Biochemist: Which surface of the target, a BMERB domain-containing protein, does this nanobody cover?

Target: MKSGDQEEEDRCMQKWFALVNEKNALIRRQMQLNLLEKEQDLERRFEMLNEELRGVLQLQDWQKTDAQRSREALLLEELVALVDKRDELVQHLDSQEKAIEEDEMMALATRRQRLPPERNNCKLQ

Starting nanobody: QVQLVESGGGLVQVGGSLRLSCVVSGSIKSLPIIGWYRQAPGKRREMVADITYSGDASYAGSVKGRFTISRDNAKKTSYLQMNNVKPEDTGVYYCRLYRPSSYWGQGTQVTVSS

Predicted complex (target, then binder):
């Protein structure tokens, strides 16, 4: 007979599932924070690029030297890349926001079901 | 394929107002800078205004204070609000998407009558 061992194992499994869910939610929040930091860095690079581009773009096309046209093209290439990266990050942030909202709804539902207090220590691998 | 389509041109009286629109369509994801140019008969095409992805605008001196450029990133559209128009504003107005290889619209005619 193993009712005492079975009860402890069930309690450990419940604790393990709860810990895994909390860990996954924390990882998602960390990823969201990392993406927000990257977005902030891209916005700063946007501002620096736009100021340099503004200087070249003030000239009419016929007023530009070949060197200025070449510099303009290089700056525009970088700006396109930054805009594309920013749009990709915005899509990732939207996806993470939805996932975080689902994690919070799941956590709320779990609290309403009220898990038993933990009185035994479970060994994590 | 990227297409720029201007609209809103037409006849306007001196001192009047007109709003031009430029819709960008096709497989392009981002519009880093959108500009408006104009060309009167026998003259070079000249910049009128441009606007960055973040909304920072720049104007030619001849239109500053009278024209306002704006953009709607969700609609991939730029607008040029022309106020207090003058006869020298007559011409074909072109929308430009600034990329290393620029894209141009076909143009919309604006005629300012006295």
């Amino acid at each position: 007979m193993k009712s005492g061992d079975q009860e402890e194992e069930d309690r450990c499994m419940q604790k393990w599932f709860a810990l895994v869910n909390e860990k996954n939610a924390l990882i998602r929040r960390q990823m969201q924070l990392n993406l927000l930091e990257k977005e902030q860095d891209l916005e700063r690079r946007f501002e620096m690029l736009n100021e340099e581009l503004r200087g070249v773009l003030q000239l009419q096309d016929w007023q530009k030297t070949d060197a200025q046209r070449s510099r303009e093209a290089l700056l525009l290439e970088e700006l396109v890349a930054l805009v594309d990266k920013r749009d990709e990050l915005v899509q990732h942030l939207d996806s993470q926001e939805k996932a975080i909202e689902e994690d919070e709804m799941m956590a709320l539902a779990t609290r309403r079901q009220r898990l038993p207090p933990e009185r035994n220590n479970c060994k994590l691998q | 394929q990227v297409q720029l389509v201007e609209s809103g041109g037409g006849l306007v009286q001196v001192g009047g107002s007109l709003r031009l629109s430029c819709v960008v369509s096709g497989s392009i994801k981002s519009l880093p800078i959108i500009g408006w140019y104009r060309q009167a008969p026998g003259k070079r095409r000249e910049m009128v205004a441009d606007i960055t992805y973040s909304g920072d605008a720049s104007y030619a001196g001849s239109v500053k204070g009278r024209f306002t450029i704006s953009r709607d990133n969700a609609k991939k559209t730029s607008y040029l609000q022309m106020n207090n128009v003058k006869p020298e504003d007559t011409g074909v107005y072109y929308c430009r998407l600034y990329r290393p290889s620029s894209y141009w619209g076909q143009g919309t005619q604006v005629t300012v009558s006295s």

Structural biologist: A helical face where hydrophobic residues, including F46, L76, L79, V80 and V83, lie among charged ones such as R54, D84 and D87. All three binder CDR loops reach it. The structures and effects I describe are computed, not measured, and real binding may differ.

Biochemist: What comes of changing the binder's S to P at position 30 and S to W at position 54?

Structural biologist: Predicted binding is improved, and both changes carry forward. In CDR1, P30 trades a hydrogen bond to target D84 for packing against V80 and D84, still touching V83. In CDR2, serine only grazes target N50, whereas tryptophan lies against F46, L82, V83 and R86. Covering that largely hydrophobic patch plausibly helps, though neither change is tested alone.

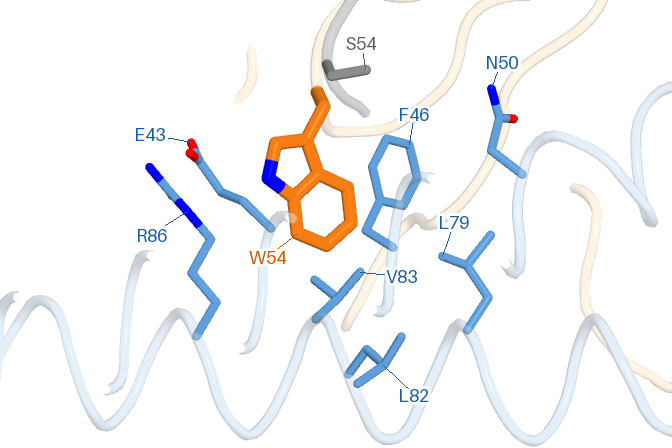
S (gray) to W (orange) at position 54, with target residues including F46, L82, V83 and R86 in blue. The close-ups each come from a single predicted structure, whose polar contacts are dashed; a bond that most other predictions lack is treated as absent in the text.

Biochemist: And Y to N at position 53 with P to M at position 100?

Structural biologist: Predicted affinity falls sharply. In the best design so far, Y53 touches target V83 and hydrogen-bonds to D87, while P100 in CDR3 rests on target L76 and E77. The variant cannot be placed reliably, so its contacts are unknown.

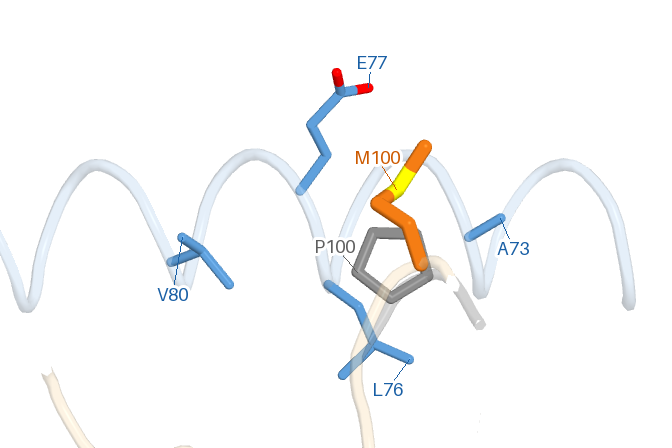
P to M at position 100, overlaid on the earlier pose near target L76 and E77.

Biochemist: What about P to M at position 32?

Structural biologist: Predicted binding is greatly reduced. This CDR1 proline sits against target L79 and V80, and methionine yields no dependable arrangement. Both are nonpolar, so proline's compactness or rigidity may matter.

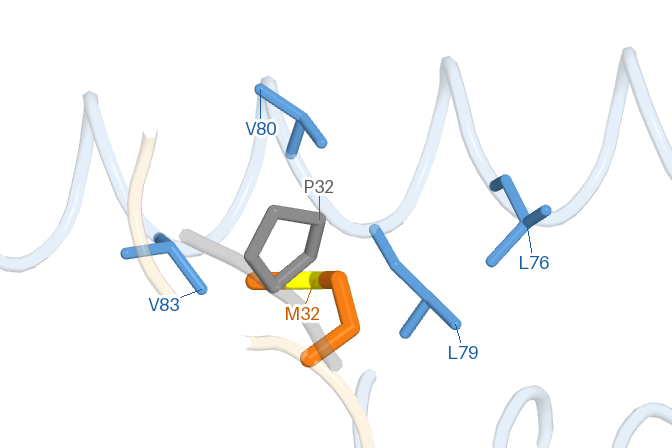
P to M at position 32, beside target L79 and V80.

Biochemist: Y to Q at position 53, by itself?

Structural biologist: There is a large fall in predicted affinity, with no trustworthy placement. Glutamine can hydrogen-bond, but may lack tyrosine's reach toward target D87 and its nonpolar surface against V83.

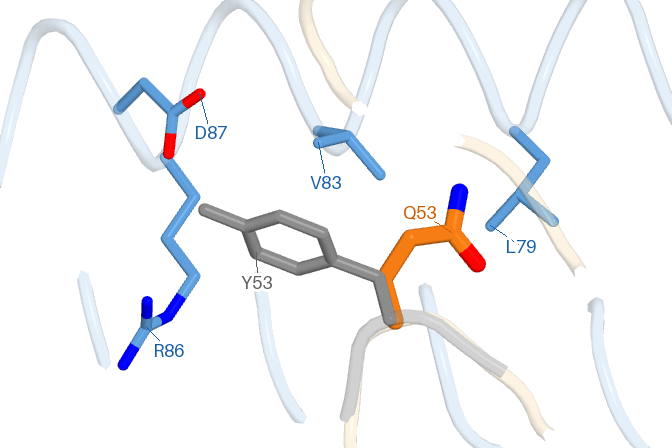
Y to Q at position 53, overlaid on the earlier pose near target V83 and D87.

Biochemist: How does P to V at position 100 fare?

Structural biologist: Predicted binding is much reduced, and the complex becomes uncertain. Valine is similar in size, which suggests that proline's ring shapes CDR3 to meet target L76 and E77.

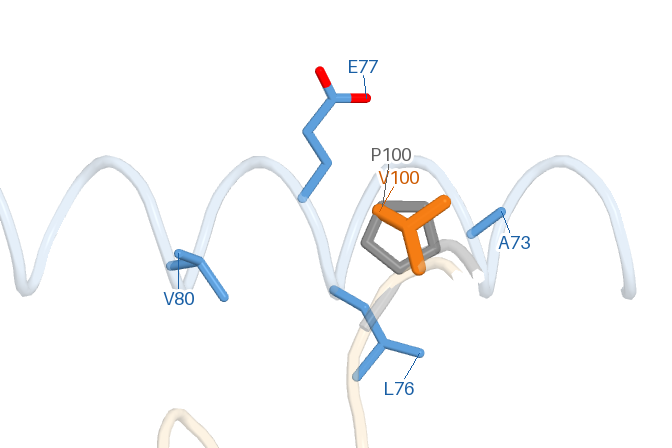
P to V at position 100, with target L76 and E77.

Biochemist: And S to P at position 58?

Structural biologist: Predicted affinity falls. This CDR2 serine leans on target R54, while proline only brushes L57 and Q58. Binder D50 loses its salt bridge to R54, and binder T52 and W54 lose packing, despite gains at I33 and M47. Proline may distort this stretch.

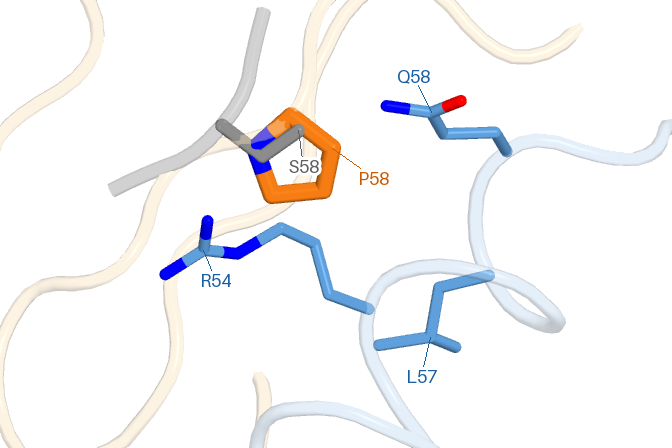
S to P at position 58, near target R54, L57 and Q58.

Biochemist: Suppose we combine P to E at position 30, P to F at 32, T to D at 52 and Y to E at 53?

Structural biologist: Predicted affinity falls steeply, leaving no clear pose. Acids replace residues touching target F46, V80 and V83, and could also be repelled by D84 and D87. The bulky phenylalanine may contribute too.

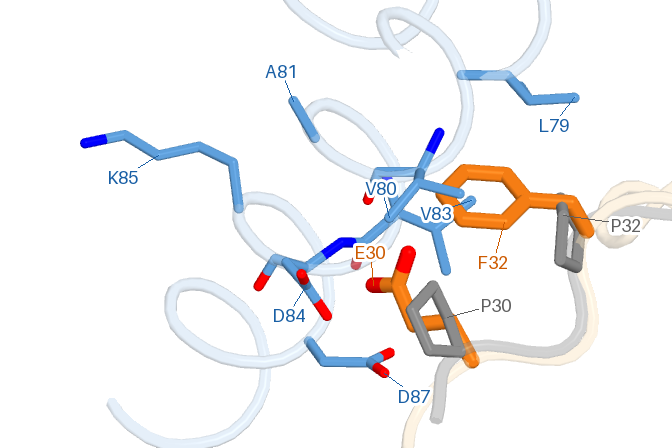
P to F at position 32 and P to E at 30, overlaid on the earlier pose near target L79, V80 and D84.

Biochemist: S to Y at position 58, plus Y to V at position 98?

Structural biologist: Predicted binding is strongly reduced. The new contacts are unresolved, but tyrosine might crowd target R54, and valine in CDR3 might fall short of target L57 and L76, which the original ring touches.

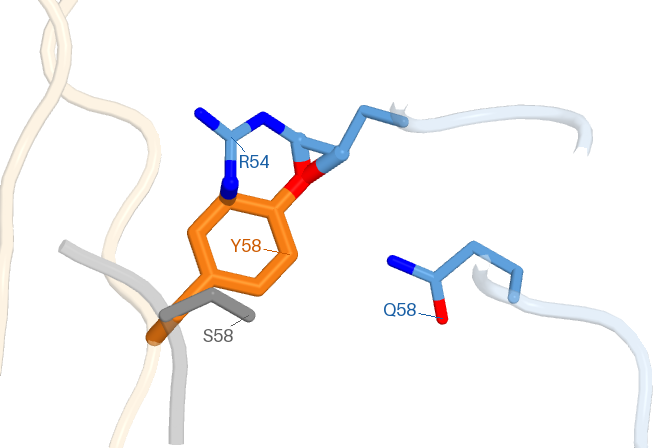
S to Y at position 58, beside target R54 and Q58.

Biochemist: What of P to T at position 30, I to V at 33, S to R at 58 and R to G at 99?

Structural biologist: Together they greatly reduce predicted binding, and no reliable complex emerges. The replaced residues touch target R54, L79, V80, V83 and D84. Arginine beside R54 could be repelled, but the causes cannot be separated.

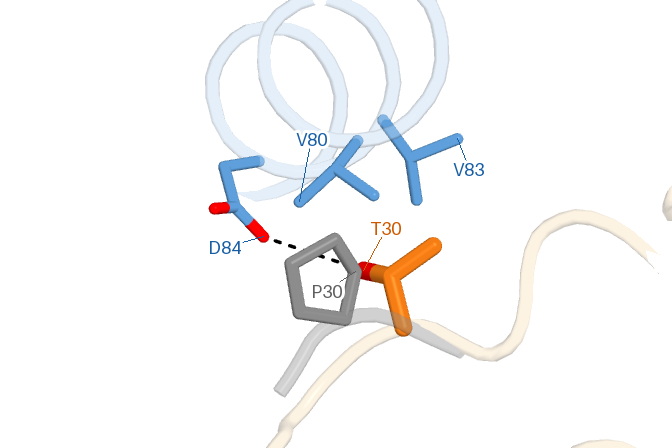
P to T at position 30, with target V80, V83 and D84.

Biochemist: And Y to I at position 53 with P to K at position 100?

Structural biologist: Predicted binding is reduced. Isoleucine keeps target V83 but cannot hydrogen-bond to D87, and lysine keeps target E77 but loses L76. Binder P30, T52 and W54 also shed packing. Nonpolar contact at 53 and a complementary charge at 100 might explain why a pose survives.

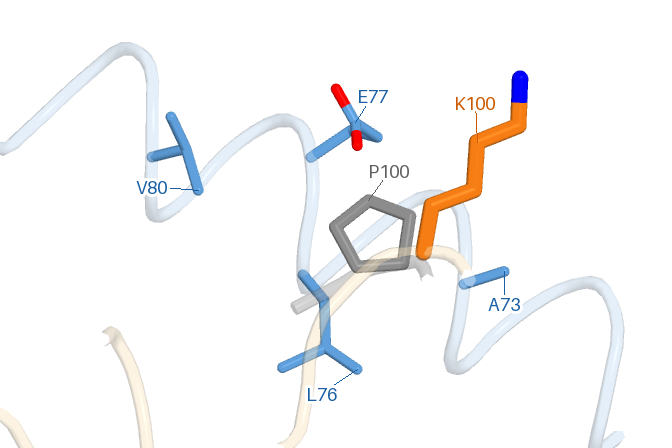
P to K at position 100, near target L76 and E77.

Biochemist: How about T to S at position 52, Y to F at 98, R to S at 99 and P to L at 100?

Structural biologist: Predicted affinity falls a long way. The original residues meet target F46, L57, L76, E77 and V80, while their replacements cannot be located with confidence. Changing three consecutive residues may reshape CDR3.

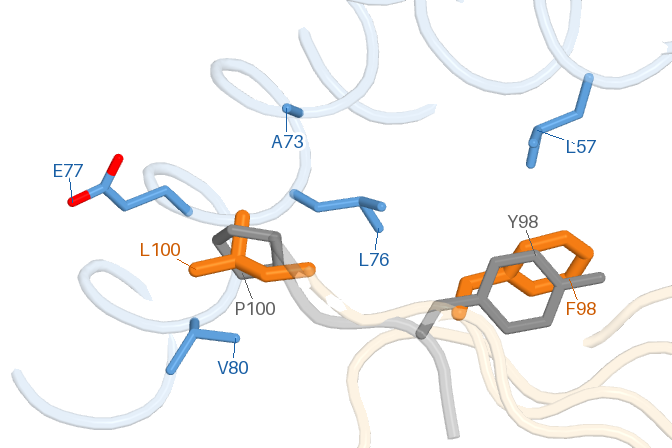
P to L at position 100 and Y to F at 98, with target L57, L76 and E77.

Biochemist: Y to F at position 53, together with P to L at position 100?

Structural biologist: Predicted binding is heavily reduced, without a settled pose. Phenylalanine lacks the hydroxyl for bonding to target D87, but the leucine could equally be responsible.

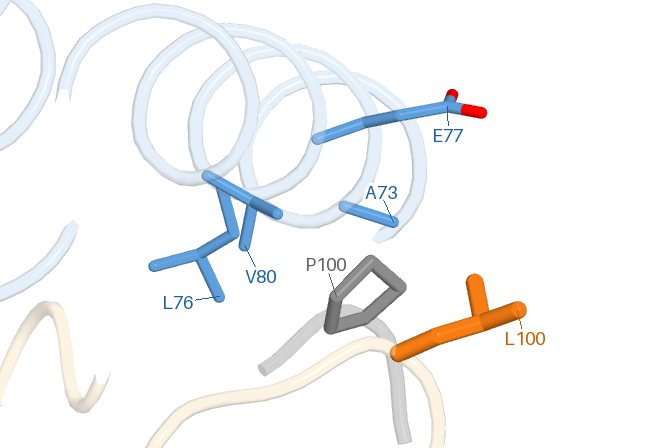
P to L at position 100, overlaid on the earlier pose near target L76 and E77.

Biochemist: What follows from D to I at position 50 and Y to E at position 53?

Structural biologist: A steep fall in predicted affinity. The geometry is uncertain, but isoleucine cannot keep CDR2's salt bridge to target R54, and glutamate may repel target D87.

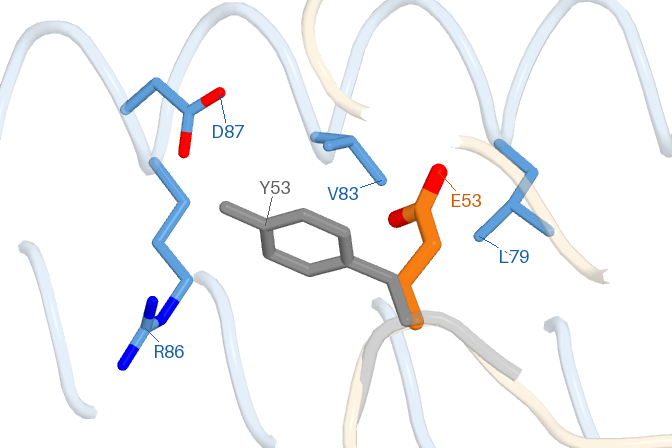
Y to E at position 53, overlaid on the earlier pose near target V83, R86 and D87.

Biochemist: And P to L at position 100 alone?

Structural biologist: That suffices to reduce predicted binding greatly, with no credible placement. As with valine, hydrophobicity seems unable to replace proline's fit against target L76 and E77. The earlier designs containing this leucine therefore say little about their other changes.

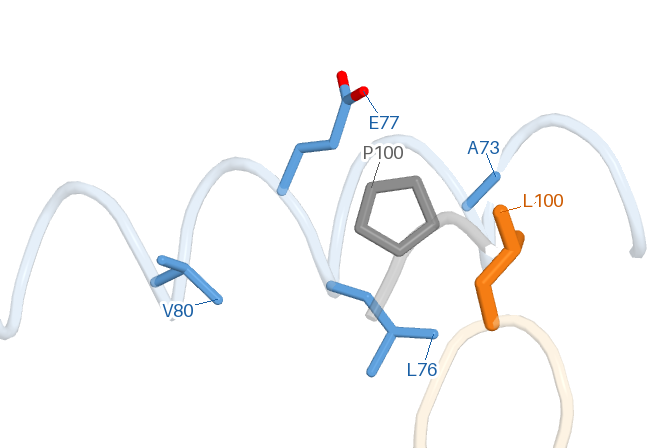
P to L at position 100, beside target L76, E77 and V80.

Biochemist: What about P to N at position 30, L to I at 31, T to G at 52 and R to V at 99?

Structural biologist: Predicted affinity rises, making this the best design so far. N30 keeps target V83 and hydrogen-bonds to D84, which proline cannot do. Neither residue at 31 makes steady contact. G52 largely releases target F46, and V99 only skims V80 and L76.

Binder P32 and I33 now reach F46, with I33 exchanging target L79 for N50, while binder W54 loses L82 and V83. Glycine may make room for CDR1 around F46, but no single change can take the credit.

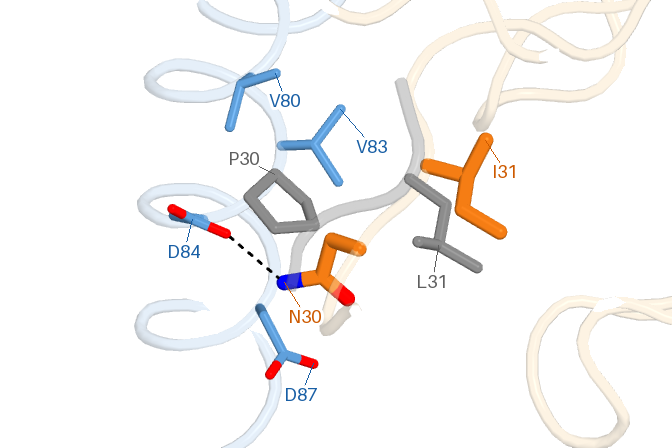
P to N at position 30 and L to I at 31, near target V83 and D84.

Biochemist: On that background, D to W at position 50?

Structural biologist: Predicted binding is sharply reduced, and the binder has no well-defined position. Like isoleucine, tryptophan removes the charge that pairs with target R54, suggesting that this salt bridge matters.

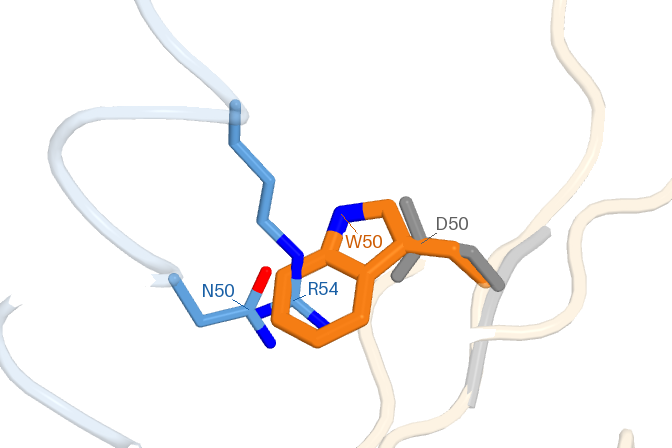
D to W at position 50, overlaid on the earlier pose near target N50 and R54.

Biochemist: And D to T at position 56?

Structural biologist: Predicted binding is improved, and the change is kept. This CDR2 aspartate hydrogen-bonds to target N50, whereas threonine bonds to and packs against E47. A neutral hydroxyl probably suits that acidic neighbour better. Binder Y53 meanwhile loses contact with target R86.

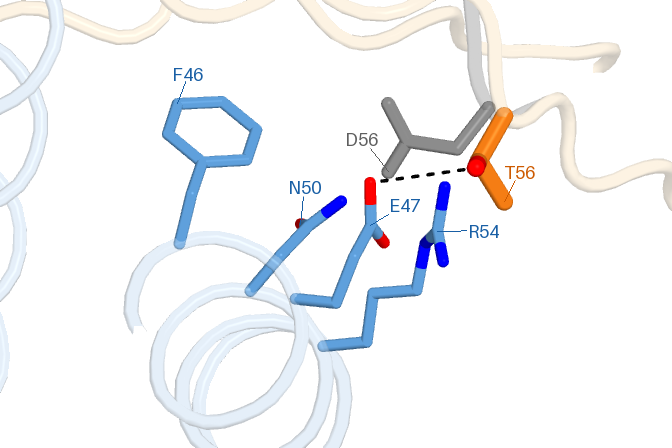
D to T at position 56, with target E47, N50 and R54.

Biochemist: Which design is best overall?

Structural biologist: That one, carrying N30, I31, G52, W54, T56 and V99. Its predicted binding is greatly improved over the start, although the modelled interface is only moderately certain.

Its sequence is: QVQLVESGGGLVQVGGSLRLSCVVSGSIKNIPIIGWYRQAPGKRREMVADIGYWGTASYAGSVKGRFTISRDNAKKTSYLQMNNVKPEDTGVYYCRLYVPSSYWGQGTQVTVSS

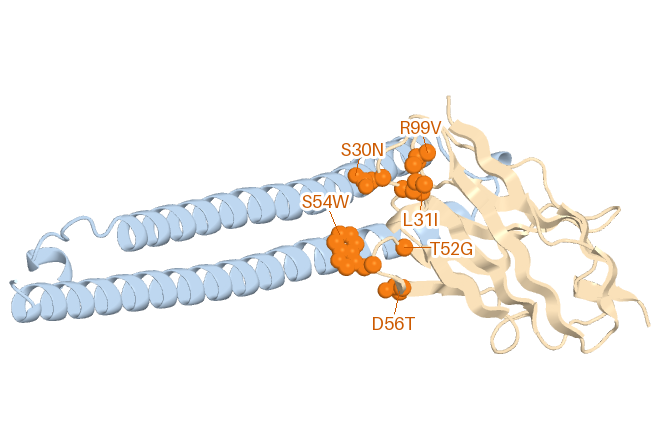
The final complex, with the target pale blue, the binder pale orange and side chains differing from the start as orange spheres.

Biochemist: So what does this target want from a binder?

Structural biologist: The predictions favor nonpolar cover for its hydrophobic face. Binder P32, I33 and W54 surround target F46, with W54 also reaching L42, E43 and R86. Binder Y53 covers target V83, Y98 meets L57, and P100 fits against L76 and E77.

Around that patch, they favor matched polar partners on the binder: an acid at 50 for target R54, a hydrogen-bond donor at 30 for D84, and a neutral hydroxyl at 56 for E47. They argue against replacing the binder's prolines at 32 and 100, putting an amide or acid at 53, removing the charge at 50, or exchanging the small serine at 58 for proline.